The target is a cupin domain-containing protein from Actinomycetes, or possibly one domain of it. Its site combines a few strands with the neighbouring loops, and the starting design, a 79-residue minibinder, meets it mainly through helices 2 and 4. All structures and outcomes here come from computation; none has been measured.

Target sequence: MGDLFEESVNGSPAVNRFVDTIGFSFGVDARKSRLTPKSFDHLEVFLGVLEPYGSTGVEPYSHGDSEELLLVIDGEVEATVGDQTFHLSALDSLPYSSSKAHRVAESAGEQATVLWAIAPPSY

Starting binder: SEEEIEEKKAEVRELARQGQVSEAVFLGMRAANALRKMGEKEAAKEFLRELIEIVESDEKLSPEERERLLEMIERDLAQ

Here is the predicted structure of the unmutated complex.
């Protein structure tokens, strides 16, 4: 057996069904779920749900050195990157480096849904 | 629960006393939202007015931060 074992890749694409997604608690009154497999080497995407005035945490945070995009799917959020603060509503997006301190908070008193895309993965 | 809400209110006041006004406001907005969900609408409004006073009396906030925080509170209060 001189060859490497060939692994069967039966990985047809599979739909992530939102109704089956619980997510993990993150920050304050917020949860997020991974949409991309942990095995992806180039791309990492999370869906975030922030309850009214919930956030990614009290303090800004950073991770890795990746290109990151915040997209608001629904609702309104306040995003802080470095020492700048931005307001985003549905379909607005904000690109930044994941190495800069950043924080996202729901800011209108209704649940917000967001997406983070990070390349390469740094979580 | 009522106990969790009262703990949040006490923390809001302590954060404000320490000059951490933005953190106090976000925590306070969550406490007011919890009161509203319990049917305590007047208590929620009263606490939102307390948050406005906290923001207005603080001298260290930048004008932009003050305006943003007041707009957030007042929009919620108008609901």
């Amino acid at each position: 057996m001189g060859d490497l074992f060939e692994e069967s890749v039966n990985g047809s694409p599979a739909v992530n069904r939102f109704v089956d997604t619980i997510g993990f608690s993150f920050g304050v009154d917020a949860r997020k779920s991974r949409l991309t497999p942990k095995s992806f080497d180039h791309l990492e995407v999370f869906l975030g749900v922030l309850e009214p005035y919930g956030s990614t945490g009290v303090e800004p945070y950073s991770h890795g050195d990746s290109e990151e995009l915040l997209l608001v799917i629904d609702g309104e959020v306040e995003a802080t990157v470095g020492d700048q603060t931005f307001h985003l509503s549905a379909l607005d997006s904000l690109p930044y480096s994941s190495s800069k301190a950043h924080r996202v908070a729901e800011s209108a008193g209704e649940q917000a849904t967001v997406l983070w895309a990070i390349a390469p993965p740094s979580y | 629960s009522e106990e969790e809400i009262e703990e949040k209110k006490a923390e809001v006041r302590e954060l404000a006393r320490q000059g951490q006004v933005s953190e106090a406001v976000f925590l306070g907005m969550r406490a007011a939202n919890a009161l509203r969900k319990m049917g305590e609408k007047e208590a929620a409004k009263e606490f939102l007015r307390e948050l406005i006073e906290i923001v207005e009396s603080d001298e260290k906030l930048s004008p932009e931060e003050r305006e943003r925080l007041l707009e957030m509170i007042e929009r919620d209060l108008a609901q």

At the outset, binder Phe26, Met29, Arg30, Met72 and Asp76 gather around the target's Tyr53, while binder arginines pair with the target's Asp29, Glu76 and Glu78. Each step mutates the working design, the best binder so far, and is judged against it.

## Step 1: Arg30 and Arg75

With isoleucine in place of Arg30 and asparagine in place of Arg75, the variant is predicted to bind more weakly than the working design. Arg30, on helix 2, has a salt bridge to target Asp29 and a hydrogen bond to the Tyr53 backbone; Arg75, on helix 4, pairs with target Glu76. Neither replacement can form a salt bridge, but no reliable pose emerges and the blame cannot be divided.

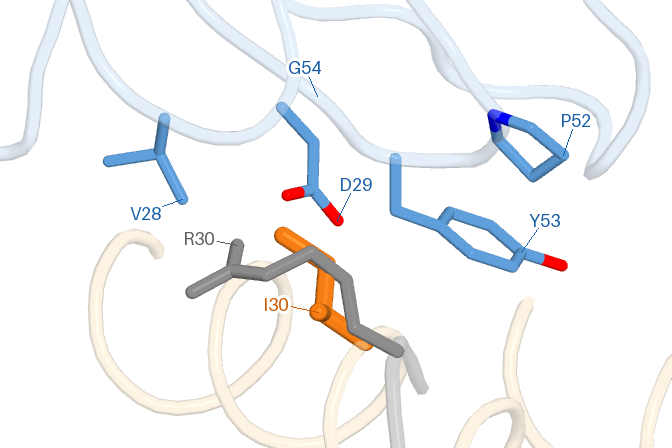
Isoleucine (orange) in place of Arg30 (gray), with target residues including Asp29 and Tyr53 in blue. The close-ups each come from a single predicted structure, whose polar contacts are dashed; the text counts only contacts that most of the models share.

## Step 2: Arg68

With tyrosine in place of Arg68, predicted binding is far weaker. The mutation removes helix 4's salt bridge to target Glu78, and the model finds no convincing pose. Perhaps this buries the carboxylate without a good partner.

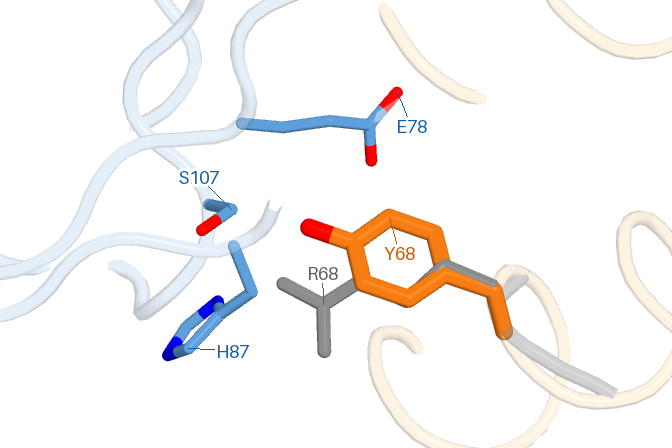
Tyrosine in place of Arg68, laid onto the earlier design's pose, near target Glu78, His87 and Ser107.

## Step 3: Arg68 and Asp76

The binder with tyrosines in place of both Arg68 and Asp76 falls far short of the working design in the prediction. Besides the bridge to Glu78, it gives up the aspartate that hydrogen bonds to target Tyr53, and its pose is uncertain. Since Tyr68 alone is so costly, we learn little about position 76.

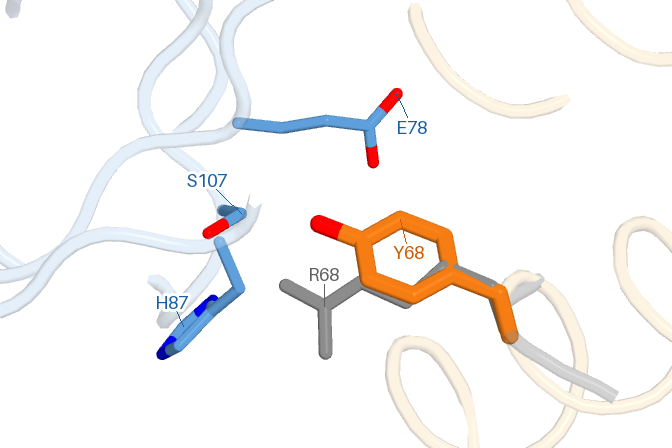
Tyrosine in place of Arg68 in the double mutant, laid onto the earlier design's pose, near target Glu78, His87 and Ser107.

## Step 4: Arg30

Glycine in place of Arg30 brings essentially no change in predicted binding. The arginine's contacts vanish, and glycine only grazes target Pro52 and Tyr53. Binder Phe26 also leaves Tyr53, and Arg75 loses its salt bridge. New contacts may compensate: binder Lys8 pairs with target Asp29, Leu15 packs against Val58, and Gln20 hydrogen bonds to Glu59. Arg30 looks dispensable, though it stays for now.

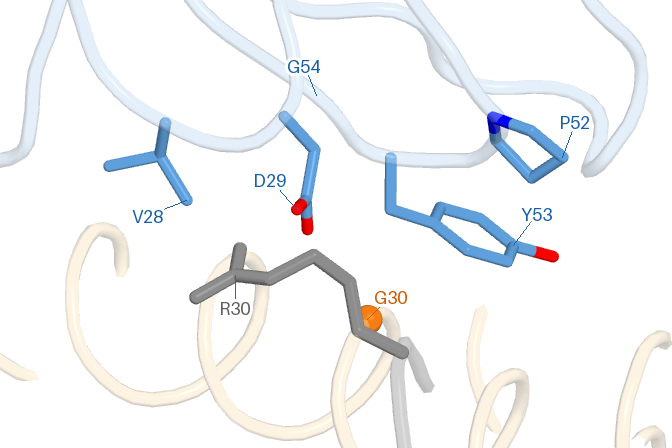
Glycine in place of Arg30, near target Asp29, Pro52 and Tyr53.

## Step 5: Glu23

With glutamine in place of Glu23, variant and working design are predicted to bind about equally. Both side chains lie against target Val58, and the amide removes a like-charge approach to Glu59. That repulsion may be mild, or its relief offset by Arg30 losing its backbone hydrogen bond. The starting design stands.

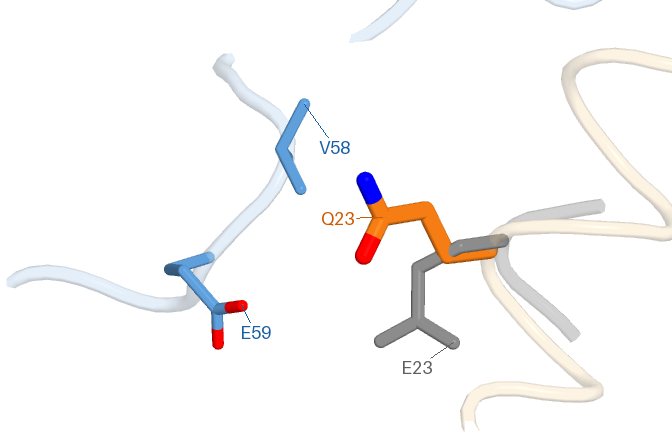
Glutamine in place of Glu23, beside target Val58 and Glu59.

## Step 6: Phe26

With tyrosine in place of Phe26, predicted binding is stronger. The ring, on helix 2, still packs against target Tyr53 and Ala105, and the added hydroxyl hydrogen bonds to Glu78. The gain probably comes from satisfying that carboxylate at no cost in packing. Tyr26 joins the working design.

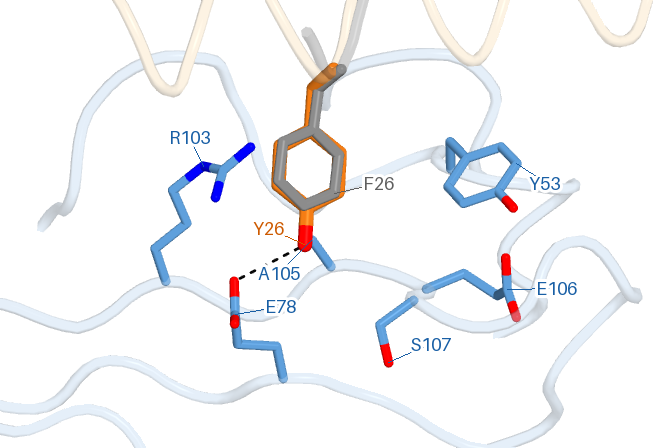
Tyrosine in place of Phe26, among target Tyr53, Glu78 and Ala105.

## Step 7: Arg30 and Asn33

The binder with valines in place of Arg30 and Asn33 is predicted to outbind the working design. Val30 gives up the arginine's polar bonds but keeps its packing against target Val28 and Tyr53. Val33 rests on Pro52 and Tyr53, where asparagine hardly reached the target. Elsewhere, binder Leu15 meets Val58, Tyr26 packs against Glu78 and Arg103, Glu23 escapes the charge of Glu59, and Arg75 loses its salt bridge.

Compact nonpolar side chains plausibly let helix 2 settle against these loops, though neither valine can be credited alone. Both are carried forward.

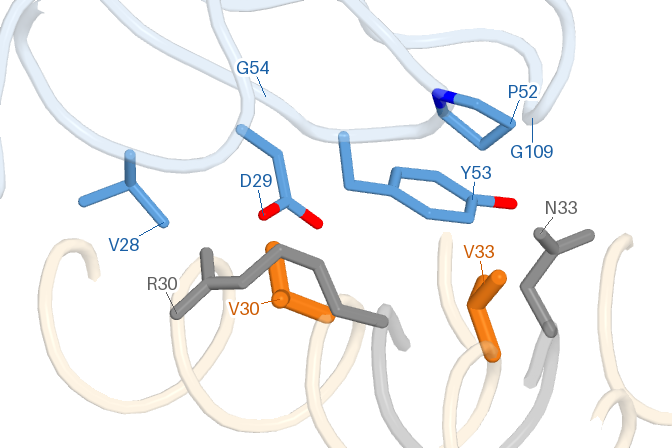
Valines in place of Arg30 and Asn33, near target Val28, Pro52 and Tyr53.

## Step 8: Glu23

Methionine in place of Glu23 brings a loss in predicted binding. It extends the packing from target Val58 to Glu59 and Pro60, but binder Gln20 loses its hydrogen bond to Glu59. Apparently more nonpolar contact on this loop does not repay the disturbance.

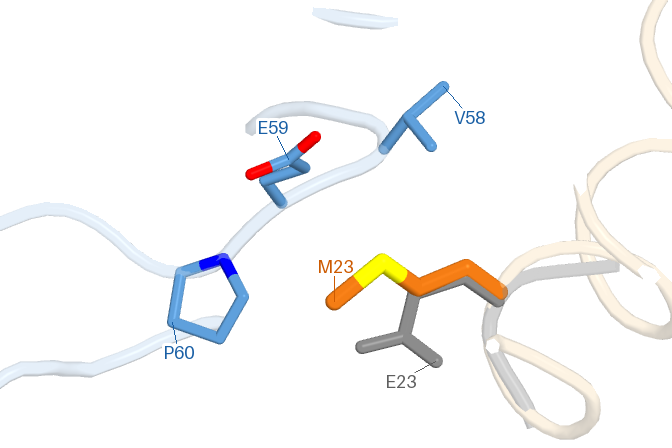
Methionine in place of Glu23, against target Val58, Glu59 and Pro60.

## Step 9: Arg75

With lysine in place of Arg75, the two designs come out level in the prediction. The arginine now hydrogen bonds to the backbone of target Ser107, whereas lysine just brushes Ala108. Binder Tyr26 and Val33 also slip from Arg103 and Pro52, respectively. These contacts seem to matter little, and arginine stays.

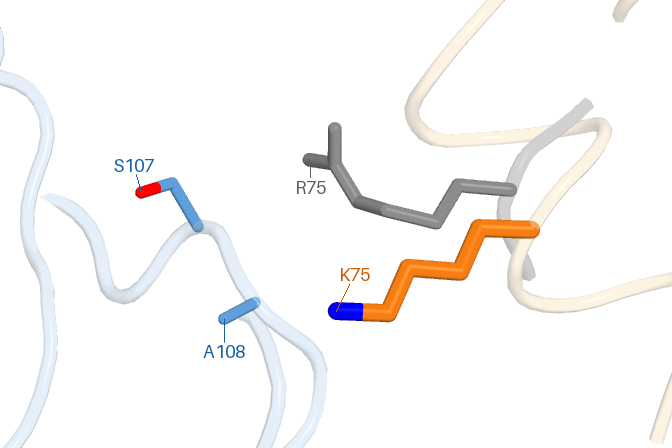
Lysine in place of Arg75, near target Ser107 and Ala108.

## Step 10: Glu23 and Asp76

With tryptophans in place of Glu23 and Asp76, predicted binding is far weaker. The original residues contact target Val58 and Tyr53, respectively, and the variant has no dependable pose. Either bulky ring could be crowding the interface.

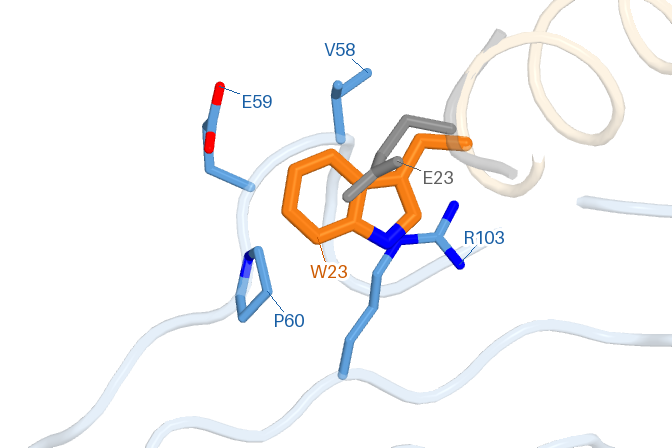
Tryptophan in place of Glu23, near target Val58, Glu59, Pro60 and Arg103.

## Step 11: Asp76

The binder with isoleucine in place of Asp76 badly underperforms the working design in the prediction. Aspartate both packs against target Tyr53 and hydrogen bonds to it; isoleucine could offer only the packing. No trustworthy pose remains, suggesting that this tyrosine needs its polar partner.

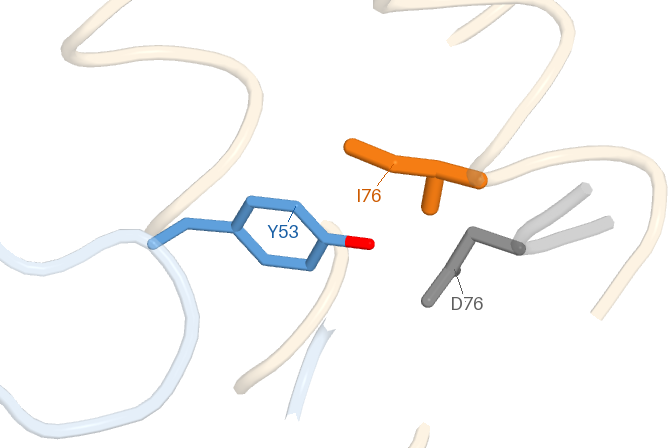
Isoleucine in place of Asp76, beside target Tyr53.

## Step 12: Glu23 and Met29

Isoleucine in place of Glu23, with leucine in place of Met29, brings a large loss in predicted binding. Each keeps its predecessor's partner, target Val58 and Tyr53 respectively, although binder Gln20 loses its bond to Glu59 and Tyr26 leaves Arg103. Branched side chains may fit less well, but the contacts do not explain so large a drop.

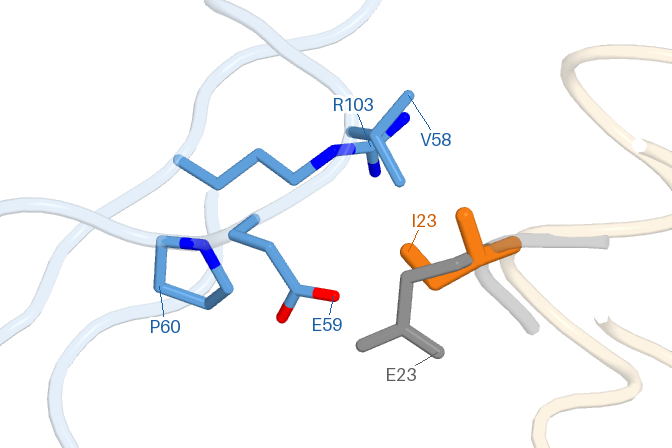
Isoleucine in place of Glu23, near target Val58, Glu59, Pro60 and Arg103.

## Step 13: Tyr26 and Val30

With alanine in place of Tyr26 and phenylalanine in place of Val30, the variant is predicted to bind far more weakly. Alanine cannot supply the hydrogen bond to target Glu78 or the ring's packing around Ala105, and phenylalanine may be too rigid and bulky beside Val28 and Tyr53. The pose is unresolved, and either mutation could be responsible.

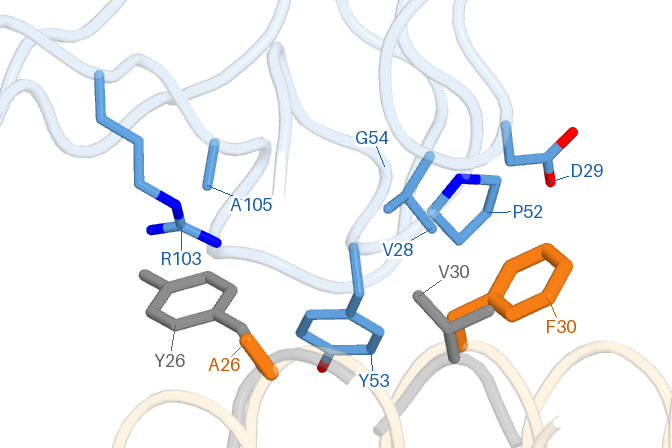
Alanine in place of Tyr26 and phenylalanine in place of Val30, near target Val28, Tyr53 and Ala105.

## Step 14: Arg68

With tyrosine in place of Arg68, predicted binding is stronger than for the working design. The arginine's salt bridge to target Glu78 and packing against Thr85 give way to a ring that lies against His87 and Ser107 and hydrogen bonds to the serine. Binder Leu27 gains contact with Val58. On the debit side, Glu65 nears the like-charged Glu78, Tyr26 leaves Arg103 and Val33 leaves Pro52.

This same mutation fares very poorly in step 2. A likely difference is that Tyr26 now partners Glu78, freeing position 68, though the two valines may also contribute. Tyr68 is kept.

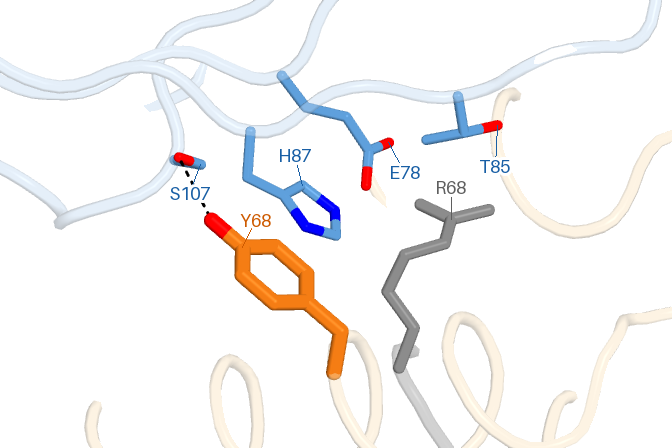
Tyrosine in place of Arg68, among target Glu78, Thr85, His87 and Ser107.

## Step 15: Leu15 and Leu27

The binder with arginine in place of Leu15 and alanine in place of Leu27 is predicted to trail the working design by a wide margin. Both leucines, from helices 1 and 2, pack against target Val58. Arg15 keeps that contact and adds a salt bridge to Glu59, and Tyr26 regains Tyr53, but Ala27 makes no lasting contact. The new charge pair seems a poor exchange for nonpolar cover of Val58.

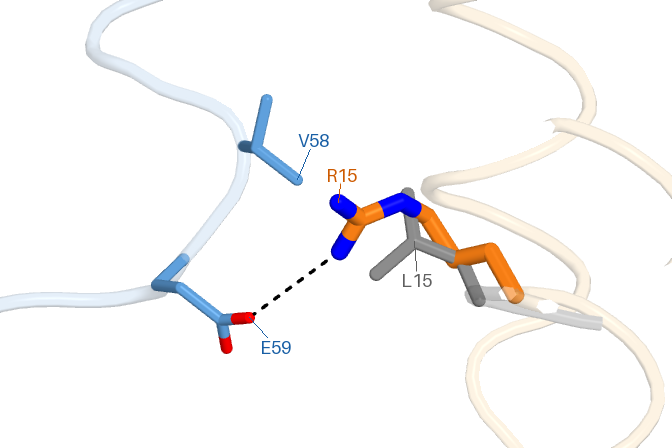
Arginine in place of Leu15, beside target Val58 and Glu59.

## Step 16: Val33

Isoleucine in place of Val33 brings a decline in predicted binding. The larger side chain reaches target Pro52 as well as Tyr53, and binder Tyr26 also touches Tyr53, but Asp76 loses both its hydrogen bond and its packing there. One extra carbon may be enough to shift Tyr53 relative to its polar partner.

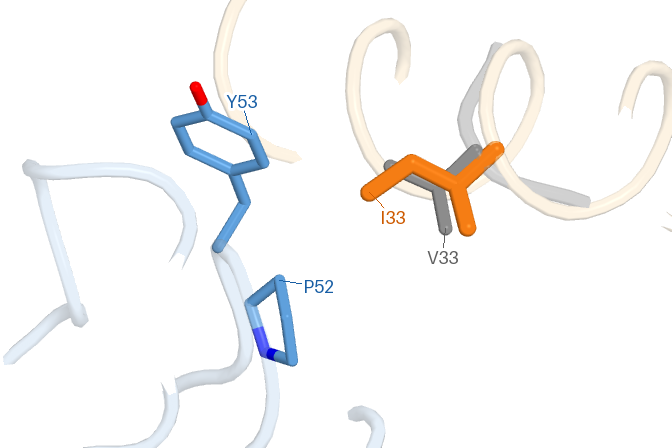
Isoleucine in place of Val33, against target Pro52 and Tyr53.

## Step 17: Asp76

With isoleucine in place of Asp76, now alongside Tyr68, the variant is predicted to bind far more weakly. As in step 11, the hydrogen bond to target Tyr53 is forfeited and no credible pose is found. The need for aspartate appears to hold in both backgrounds.

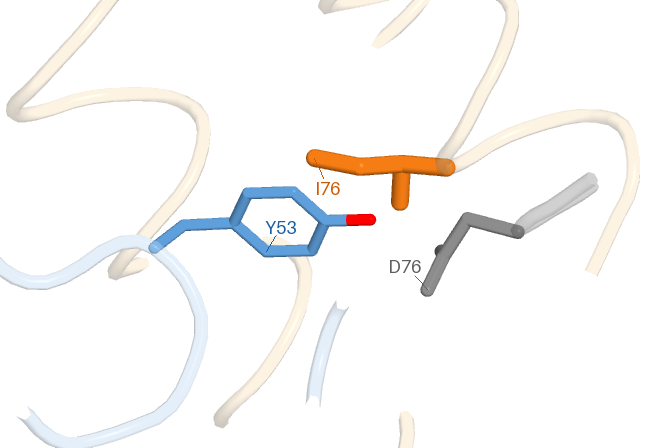
Isoleucine in place of Asp76, next to target Tyr53.

## The resulting design

The best design is that of step 14, carrying Tyr26, Val30, Val33 and Tyr68. It is predicted to bind far better than the start, with a confidently modelled interface.

Final binder: SEEEIEEKKAEVRELARQGQVSEAVYLGMVAAVALRKMGEKEAAKEFLRELIEIVESDEKLSPEEREYLLEMIERDLAQ

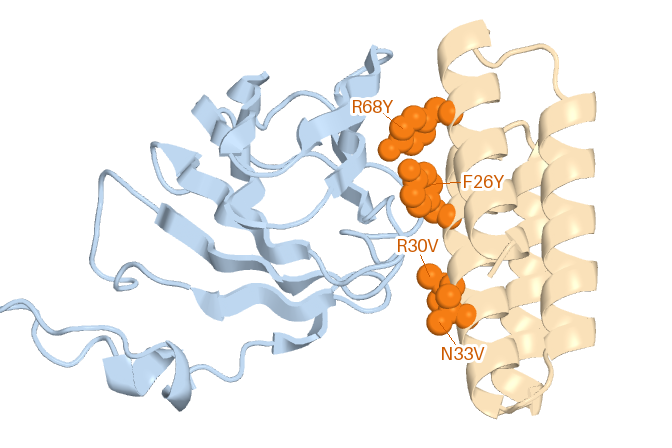
The final complex, target pale blue and binder pale orange, with side chains that differ from the start as orange spheres.

The predictions favor a binder that surrounds target Tyr53 with flexible methionines at 29 and 72, compact valines at 30 and 33, and a hydrogen-bonding aspartate at 76. Along the strands they favor tyrosine at 26, bonded to Glu78, and, once the helix 2 mutations are present, tyrosine at 68 against His87 and Ser107. Around target Val58 they favor leucines at 15 and 27 and a polar residue at 23, while position 75 accepts arginine or lysine.

They argue against nonpolar replacements at 23 or 76, extra bulk at 33, and leaving Glu78 without a partner. Added contacts, even salt bridges, can accompany weaker predicted binding when they displace packing or hydrogen bonds already in place.